Target, eukaryotic translation initiation factor 3 subunit M (eIF3m) from Schizosaccharomyces pombe: DDEQSFAFLLEAVKMDNSTADEAVRELVQRAVNSPKYFFFDDIVTLPPVQQLEQSTLQLLGILSGGMTDDYVSWVAENHAHCQHQKFDEDAIARKMKLLTIASLATQAPNNTLSYGDVAKSLKIDENEVELWIIDVIRAGLVEGRMSQLTKTLSIHRSSY

Starting antibody Fv: VH: EVTLKESGPALVKPTQTLTLTCTFSGFSLSDKGVAVGWIRQPPGKALEWLANILWNDDKYYNPSLKNRLTISKDTSKNQVVLTMTNMDPVDTATYYCARLDLGYMDVWGQGTMVTVSS VL: DIQMTQSPSSLSASVGDRVTITCLASEDIHSFLAWYQQKPGKAPKLLIYAASSLQSGVPSRFSGSGSGTDYTLTISSLQPEDFATYYCQQVYAIPHTFGGGTKVEIK

Backbone model:
């Protein structure tokens, strides 16, 4: 299935620094478009990936350590690049929101992340925040407990 | 209220370097998602995009001019600076700066006319 | 570079007329297109972004439509303040090219 073929492709590129350019581009395309792949440090550090064009390297950098606003600014200048590389702008935007929550959770003082801070960082309505938090927990990026009374996420663990 | 204003010399001799400053208020380039761009318009002609600088200091240049253009910002002064080397009479134009939101130029400065003549 | 061809280059119209201006891109720009109004001696003013979205404060008589390579700005009932030059701009690919402009004049 697609998950197994992605895992094989990733391992093939990890094992062979001379992997053909076409295969490296397919790995990147599948990783950035995948709703289930989140750990881009594993990809950006691969020597054949580092030979890709600057726009692609910028995106991978954003996915490995940036936030939603970094992506929104990058994509505004890179629509044609996304079309040519078959990067799904909306799928990546969704991924960036999940990664942003994970980053906020890792940095949250006293292991408490307010819904207001999430809403501000994602530029969404506060009443949407719990749905996004459910998604980030389902993705395995954050473990924690939501409180509607205090409008906070109490963080037990962050993998990101 | 968001405003931008261009400043710089009105007259430049051929081969000289042009330096233009965009001073703005009502927003900051420390505001995430914001950018400032430069556009020029020769008299009676169409607009030409020159360069953008983003809040995170990423820069994008018109490829036909990129070896002549440098864009920079001073966030503390609310300023963006454009430098264009080796000016020629064909570069005579009104130069505008503008704020970008999602890549669209939603607020423009009044423009400054630059004439390149011996 | 993506070429943006506007037509007509100029037109004459009366107050109350419906005016259409077209912009043709040399390749698919995926609706990443803006329309600007420019009056003599003034800076351009954004009217439409993302091909069809009306900028805040712009009258509803202005509308944008189109997709792919073909885009249209429509003024449903021309007003005296609408006599100006109109430009399209694609923001799909660098360089972010403008059309050559369409001058709308009093008949």
């Amino acid at each position: 299935d697609d998950e197994q073929s992605f895992a094989f492709l990733l391992e093939a590129v990890k094992m062979d620094n001379s992997t053909a350019d076409e295969a490296v581009r397919e790995l990147v395309q599948r990783a950035v478009n995948s709703p289930k792949y989140f750990f881009f440090d594993d990809i950006v550090t691969l020597p054949p990936v580092q030979q890709l064009e600057q726009s692609t390297l910028q995106l991978l950098g954003i996915l490995s350590g940036g936030m939603t606003d970094d992506y929104v600014s990058w994509v505004a200048e890179n629509h044609a690049h996304c079309q040519h590389q078959k990067f799904d702008e909306d799928a990546i935007a969704r991924k960036m929101k999940l990664l942003t929550i994970a980053s906020l959770a890792t940095q949250a003082p006293n292991n408490t992340l307010s819904y207001g801070d999430v809403a501000k960082s994602l530029k969404i309505d506060e009443n949407e925040v719990e749905l996004w938090i459910i998604d980030v927990i389902r993705a395995g990026l954050v473990e924690g407990r939501m409180s509607q009374l205090t409008k906070t996420l109490s963080i037990h663990r962050s993998s990101y | 209220e968001v405003t931008l204003k261009e400043s710089g010399p009105a007259l430049v001799k051929p081969t000289q370097t042009l330096t233009l400053t965009c001073t703005f208020s009502g927003f900051s380039l420390s505001d995430k998602g914001v950018a400032v761009g430069w556009i020029r318009q020769p008299p009676g002609k169409a607009l030409e995009w020159l360069a953008n600088i983003l809040w995170n200091d990423d820069k994008y240049y018109n490829p036909s001019l990129k070896n002549r253009l440098t864009i920079s910002k001073d966030t503390s002064k609310n300023q963006v600076v454009l430098t264009m080397t080796n000016m020629d009479p064909v570069d005579t134009a009104t130069y505008y700066c503008a704020r970008l939101d999602l890549g669209y130029m939603d607020v423009w400065g009044q423009g400054t006319m630059v004439t390149v003549s011996s | 570079d993506i070429q943006m061809t506007q037509s007509p280059s100029s037109l004459s119209a009366s107050v109350g007329d419906r005016v259409t201006i077209t912009c043709l891109a040399s390749e698919d720009i995926h609706s990443f297109l803006a329309w600007y109004q420019q009056k003599p001696g003034k800076a351009p003013k954004l009217l439409i972004y993302a091909a069809s979205s009306l900028q805040s404060g712009v009258p509803s008589r202005f509308s944008g439509s189109g997709s792919g390579t073909d885009y249209t700005l429509t003024i449903s009932s021309l007003q005296p303040e609408d006599f100006a030059t109109y430009y399209c701009q694609q923001v799909y690919a660098i360089p972010h090219t403008f059309g050559g402009g369409t001058k709308v004049e009093i008949k």

The site is a mostly helical patch with several acidic side chains. Binder residues carry H: or L: for the heavy or light chain, target residues have no prefix, and numbering is sequential along each chain.

At one end, H:Lys32 rests against Asp69 and makes a backbone hydrogen bond with Lys123, while H:Trp55 covers Asp69 and Asp70 and hydrogen-bonds to Ser73. In the middle, H:Leu54 touches Ser73, and H:Asn52, H:Tyr60 and L:His96 surround Glu77. At the other end, L:His30, L:Phe32 and L:Tyr92 share the surface formed by His79, Ala80 and Gln83.

All structures and binding effects here are computed, not measured. Each candidate is built on the best design so far, called the template.

## Candidate 1: H:Trp55Met + L:Tyr92Phe

Per the model, binding after H:Trp55Met + L:Tyr92Phe falls far below that of the template. No reliable pose emerges, so the new contacts are unknown. Methionine lacks the ring and NH with which tryptophan meets Asp69, Asp70 and Ser73. In CDR-L3, phenylalanine keeps the ring that lies against His79, Ala80 and Gln83 but drops the hydroxyl. Either change could be responsible.

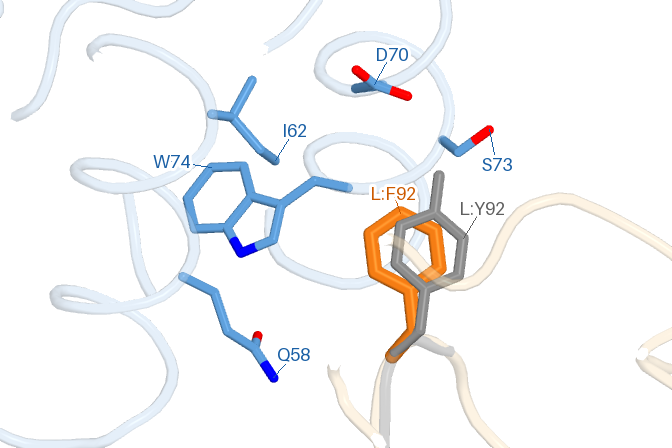
L:Tyr92Phe near Asp70, Ser73 and Trp74, with the old binder overlaid on the new pose, the old side chain gray, the new one orange and target residues blue. Throughout, dashed lines are the polar contacts of just the one model drawn; the text goes by what most predictions agree on, which may be fewer bonds.

## Candidate 2: H:Tyr60Lys + L:His96Lys

The H:Tyr60Lys + L:His96Lys variant is predicted to bind worse than the template. In CDR-L3, L:Lys96 turns a hydrogen bond with Glu77 into a salt bridge and reaches the Ala76 backbone. In CDR-H2, H:Lys60 still touches Glu77 but gives up tyrosine's hydrogen bond to Asn78.

Elsewhere, hydrogen bonds to Ser73 and Gln58 appear, while H:Lys32 loses Lys123 and H:Trp55 loses Asp69. Adding positive charge around Glu77 is apparently not enough.

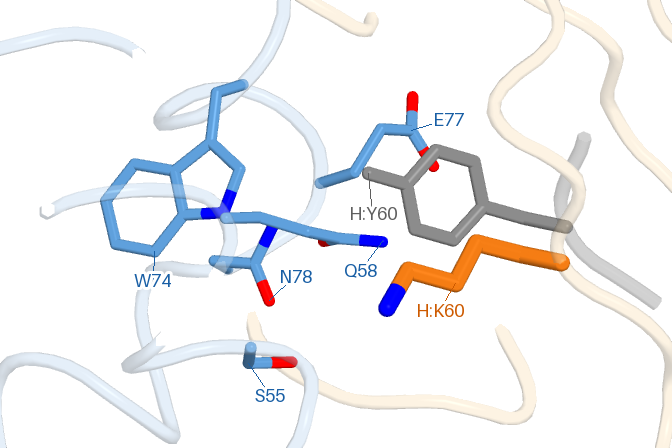
H:Tyr60Lys with Gln58, Trp74, Glu77 and Asn78.

## Candidate 3: L:His96Arg

In silico, L:His96Arg should leave affinity about where it is. Arginine replaces histidine's hydrogen bond to Glu77 with a salt bridge and also bonds to the Ala76 backbone, while H:Lys32 loses its bond to Lys123. The cost of stripping water from the charges may offset their attraction. The template stays unchanged.

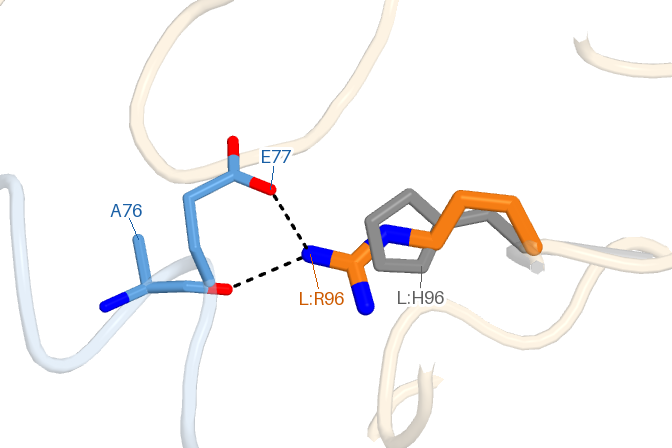
L:His96Arg with Ala76 and Glu77.

## Candidate 4: H:Gly103Asn + L:Tyr92Phe

The H:Gly103Asn + L:Tyr92Phe variant is expected to associate far less readily than the template. H:Gly103, in CDR-H3, originally just grazes Ala76, and the variant has no dependable pose to inspect. A side chain there might crowd the helix or distort the loop, but that effect cannot be separated from the loss of the L:Tyr92 hydroxyl.

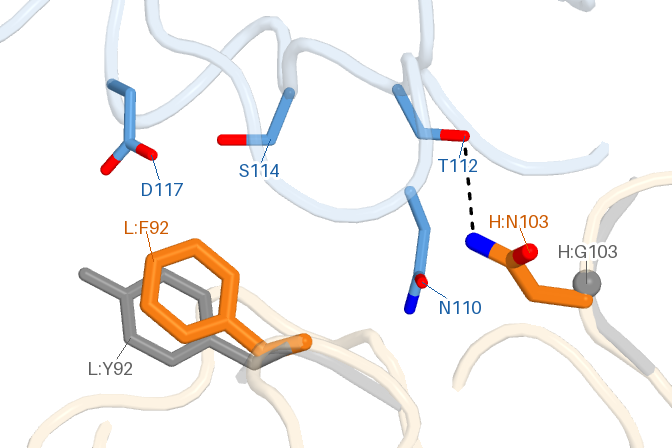
H:Gly103Asn + L:Tyr92Phe with Asn110, Thr112, Ser114 and Asp117, the old binder overlaid on the new pose.

## Candidate 5: H:Lys32Arg + L:His96Arg

Modelled binding moves upward with H:Lys32Arg + L:His96Arg, and both substitutions enter the template. In CDR-H1, H:Arg32 still lies against Asp69 and now forms salt bridges with Asp69 and Asp70, though the Lys123 bond goes. L:Arg96 again engages Glu77 and the Ala76 backbone.

Since L:His96Arg alone is neutral, the gain probably comes from H:Arg32, by itself or in combination. Its broad guanidinium group can span neighbouring carboxylates more easily than lysine's single amine.

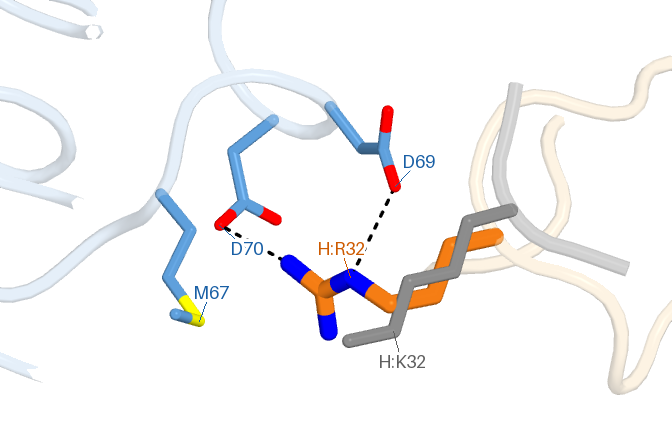
H:Lys32Arg with Met67, Asp69 and Asp70.

## Candidate 6: L:Phe32Ser

Set against the template, L:Phe32Ser is computed to bind far worse. The phenylalanine in CDR-L1 lies against His79, which serine scarcely reaches. H:Arg32 picks up contacts with Met67 and Lys123, but these do not seem to make up for leaving His79 uncovered.

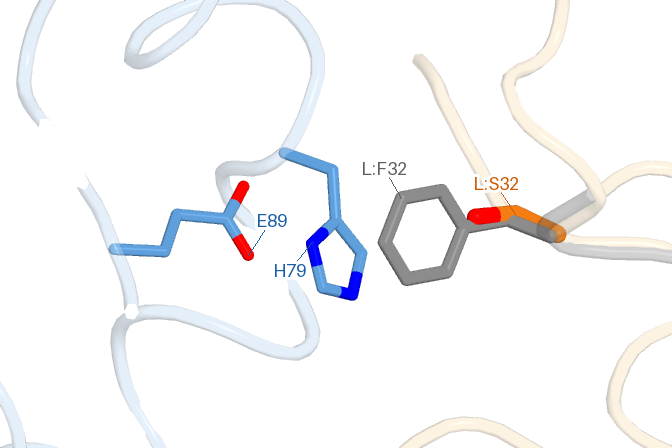
L:Phe32Ser with His79 and Glu89.

## Candidate 7: L:Arg96Gln

In silico, L:Arg96Gln should lower affinity sharply. The Glu77 salt bridge and Ala76 hydrogen bond vanish, and the binder adopts a different pose in which glutamine merely brushes Gln4. This suggests that the position helps anchor the Fv at Glu77. Charge may not be the whole explanation, since histidine serves about as well as arginine in the starting design.

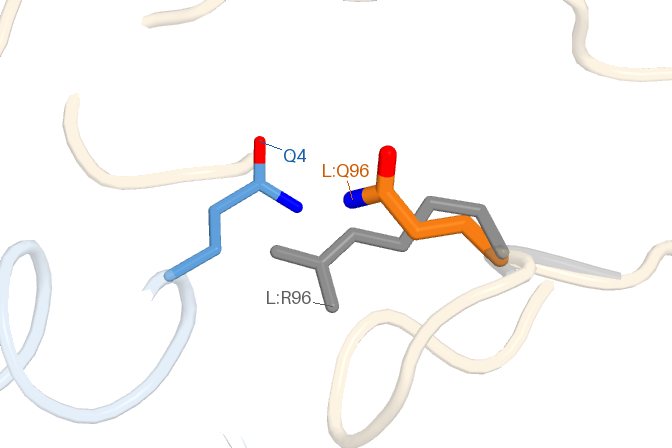
L:Arg96Gln with Gln4, the old binder overlaid on the new pose.

## Candidate 8: L:Val91Ala

The L:Val91Ala variant is predicted to associate about as readily as the template and is not kept. At this CDR-L3 position, both valine and alanine only skim Ala76 and His79, so there is probably little packing to lose. H:Arg32 gains the backbone bond with Lys123, without evident benefit.

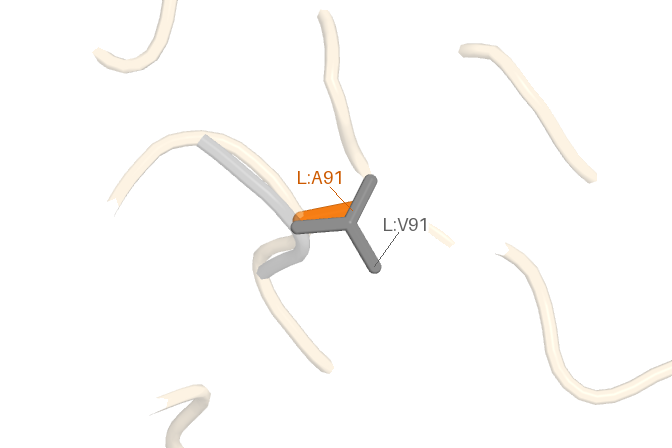
L:Val91Ala, with no target residue near enough to draw.

## Candidate 9: H:Gly103Arg

Per the model, binding drops steeply after H:Gly103Arg. Glycine's light touch on Ala76 gives way to a complex that cannot be placed with confidence. This time the substitution stands alone, so the position matters despite its slight contact. Tight space or a backbone shape that needs glycine could explain it.

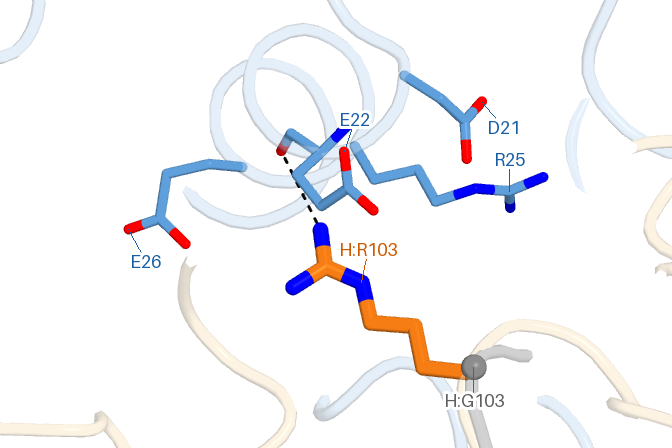
H:Gly103Arg with Asp21, Glu22, Arg25 and Glu26, the old binder overlaid on the new pose.

## Candidate 10: L:Val91Asn

Predicted binding of L:Val91Asn is roughly equivalent to that of the template, which keeps valine. Asparagine likewise stays at the fringe of Ala76 and His79 and finds no hydrogen bond partner on the target. H:Arg32 adds contacts with Met67 and Lys123, while H:Leu54 slips away from Glu77.

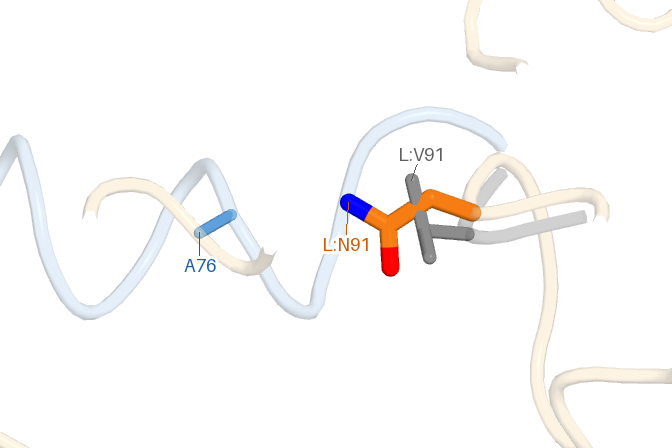
L:Val91Asn with Ala76.

## Candidate 11: L:Val91Ser

In silico, L:Val91Ser should raise affinity slightly, and it joins the template. Serine makes the same marginal contact with Ala76 and His79 as valine, so the contacts do not explain this small gain.

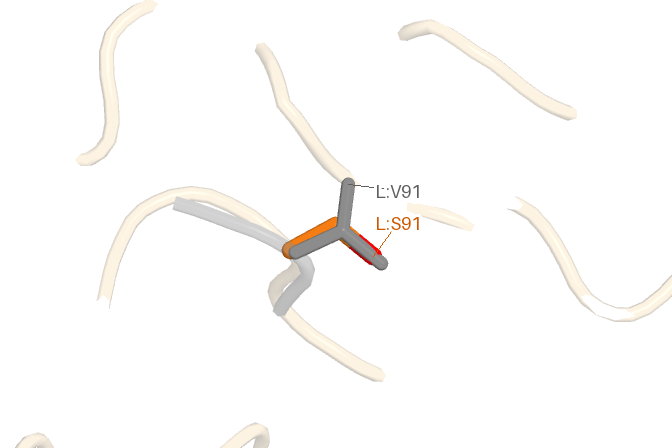
L:Val91Ser, with no target residue close enough to show.

## Candidate 12: L:Phe32Asn

The L:Phe32Asn variant is expected to associate about as readily as the template and is not carried forward. Asparagine stays against His79 and adds a hydrogen bond to it. New hydrogen bonds also link H:Gly33 to Ser73 and L:His30 to Gln83, but Asp69 loses its salt bridge with H:Arg32 and its contact with H:Trp55. The contrast with serine suggests that reaching His79 matters more than having a ring.

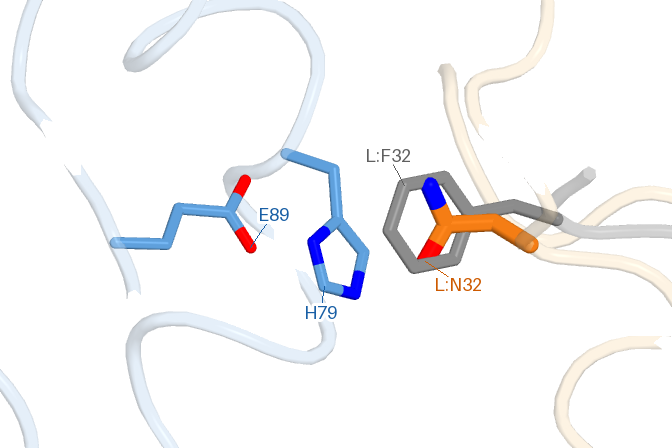
L:Phe32Asn with His79 and Glu89.

## Candidate 13: L:Phe32Thr + L:Ile94Lys

Modelled binding moves downward after L:Phe32Thr + L:Ile94Lys. Threonine retains contact with His79. In CDR-L3, lysine hydrogen-bonds to the backbone of Glu77, a residue that isoleucine hardly meets. H:Arg32 also gains a bond with Lys123, and H:Asn56 one with Asp70. These added contacts do not account for the decline, and neither substitution can be singled out.

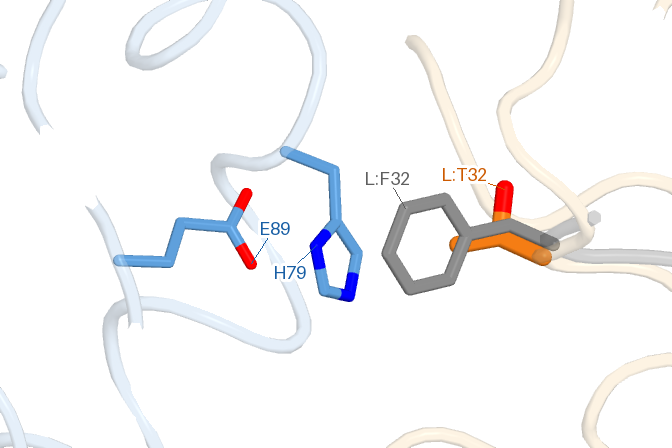
L:Phe32Thr with His79 and Glu89.

## Candidate 14: H:Leu54Tyr + L:Phe32Tyr

The H:Leu54Tyr + L:Phe32Tyr variant is computed to bind better than the template, and both substitutions are kept. In CDR-H2, H:Tyr54 preserves leucine's contact with Ser73, lies against Glu77 and hydrogen-bonds to it. L:Tyr32 keeps a ring on His79 and adds hydrogen bonds to His79 and Glu89. H:Arg32 gains the backbone bond with Lys123.

Each tyrosine plausibly helps by holding existing packing while offering a hydroxyl to a carboxylate, although their separate shares are unknown.

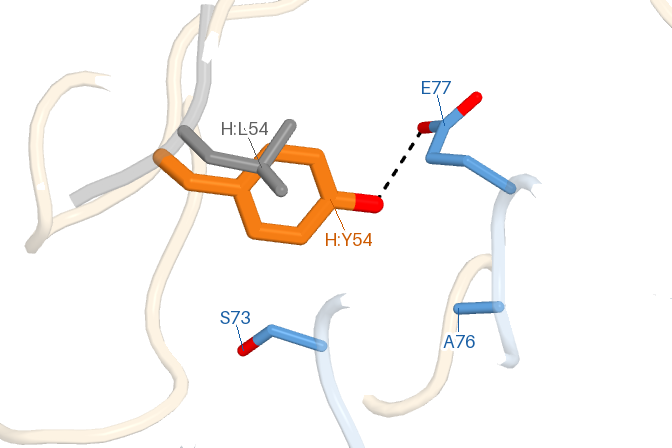
H:Leu54Tyr with Ser73, Ala76 and Glu77.

## The resulting design

Candidate 14 is the best overall, with a confidently modelled interface and far better predicted binding than the start. It carries H:Lys32Arg + H:Leu54Tyr + L:Phe32Tyr + L:Val91Ser + L:His96Arg.

Final sequence: VH: EVTLKESGPALVKPTQTLTLTCTFSGFSLSDRGVAVGWIRQPPGKALEWLANIYWNDDKYYNPSLKNRLTISKDTSKNQVVLTMTNMDPVDTATYYCARLDLGYMDVWGQGTMVTVSS VL: DIQMTQSPSSLSASVGDRVTITCLASEDIHSYLAWYQQKPGKAPKLLIYAASSLQSGVPSRFSGSGSGTDYTLTISSLQPEDFATYYCQQSYAIPRTFGGGTKVEIK

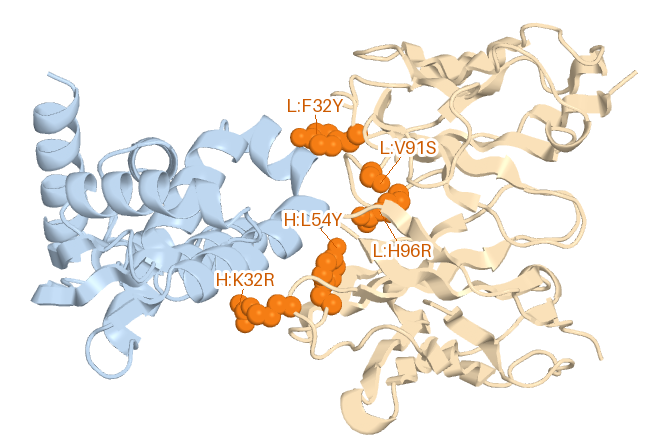
The whole final complex, with the target pale blue, the binder pale orange and the side chains that differ from the start as orange spheres.

The predictions favor a binder that meets this target's acidic residues with well-placed arginines and tyrosines. That means H:Arg32 across Asp69 and Asp70, and arginine or histidine at L:96 to hold Glu77, alongside H:Asn52 and H:Tyr60. L:32 needs a side chain that reaches His79, and the best result pairs tyrosine there with H:Tyr54. L:91 tolerates several small residues, with a slight preference for serine.

The predictions argue against serine at L:32, glutamine at L:96 and arginine in place of H:Gly103. They also favor keeping the aromatic contacts of H:Trp55, H:Tyr60 and L:Tyr92, though that evidence comes only from paired substitutions. Avoid adding positive charge simply because the site is acidic: both candidates that put lysine beside Glu77 are predicted to bind worse.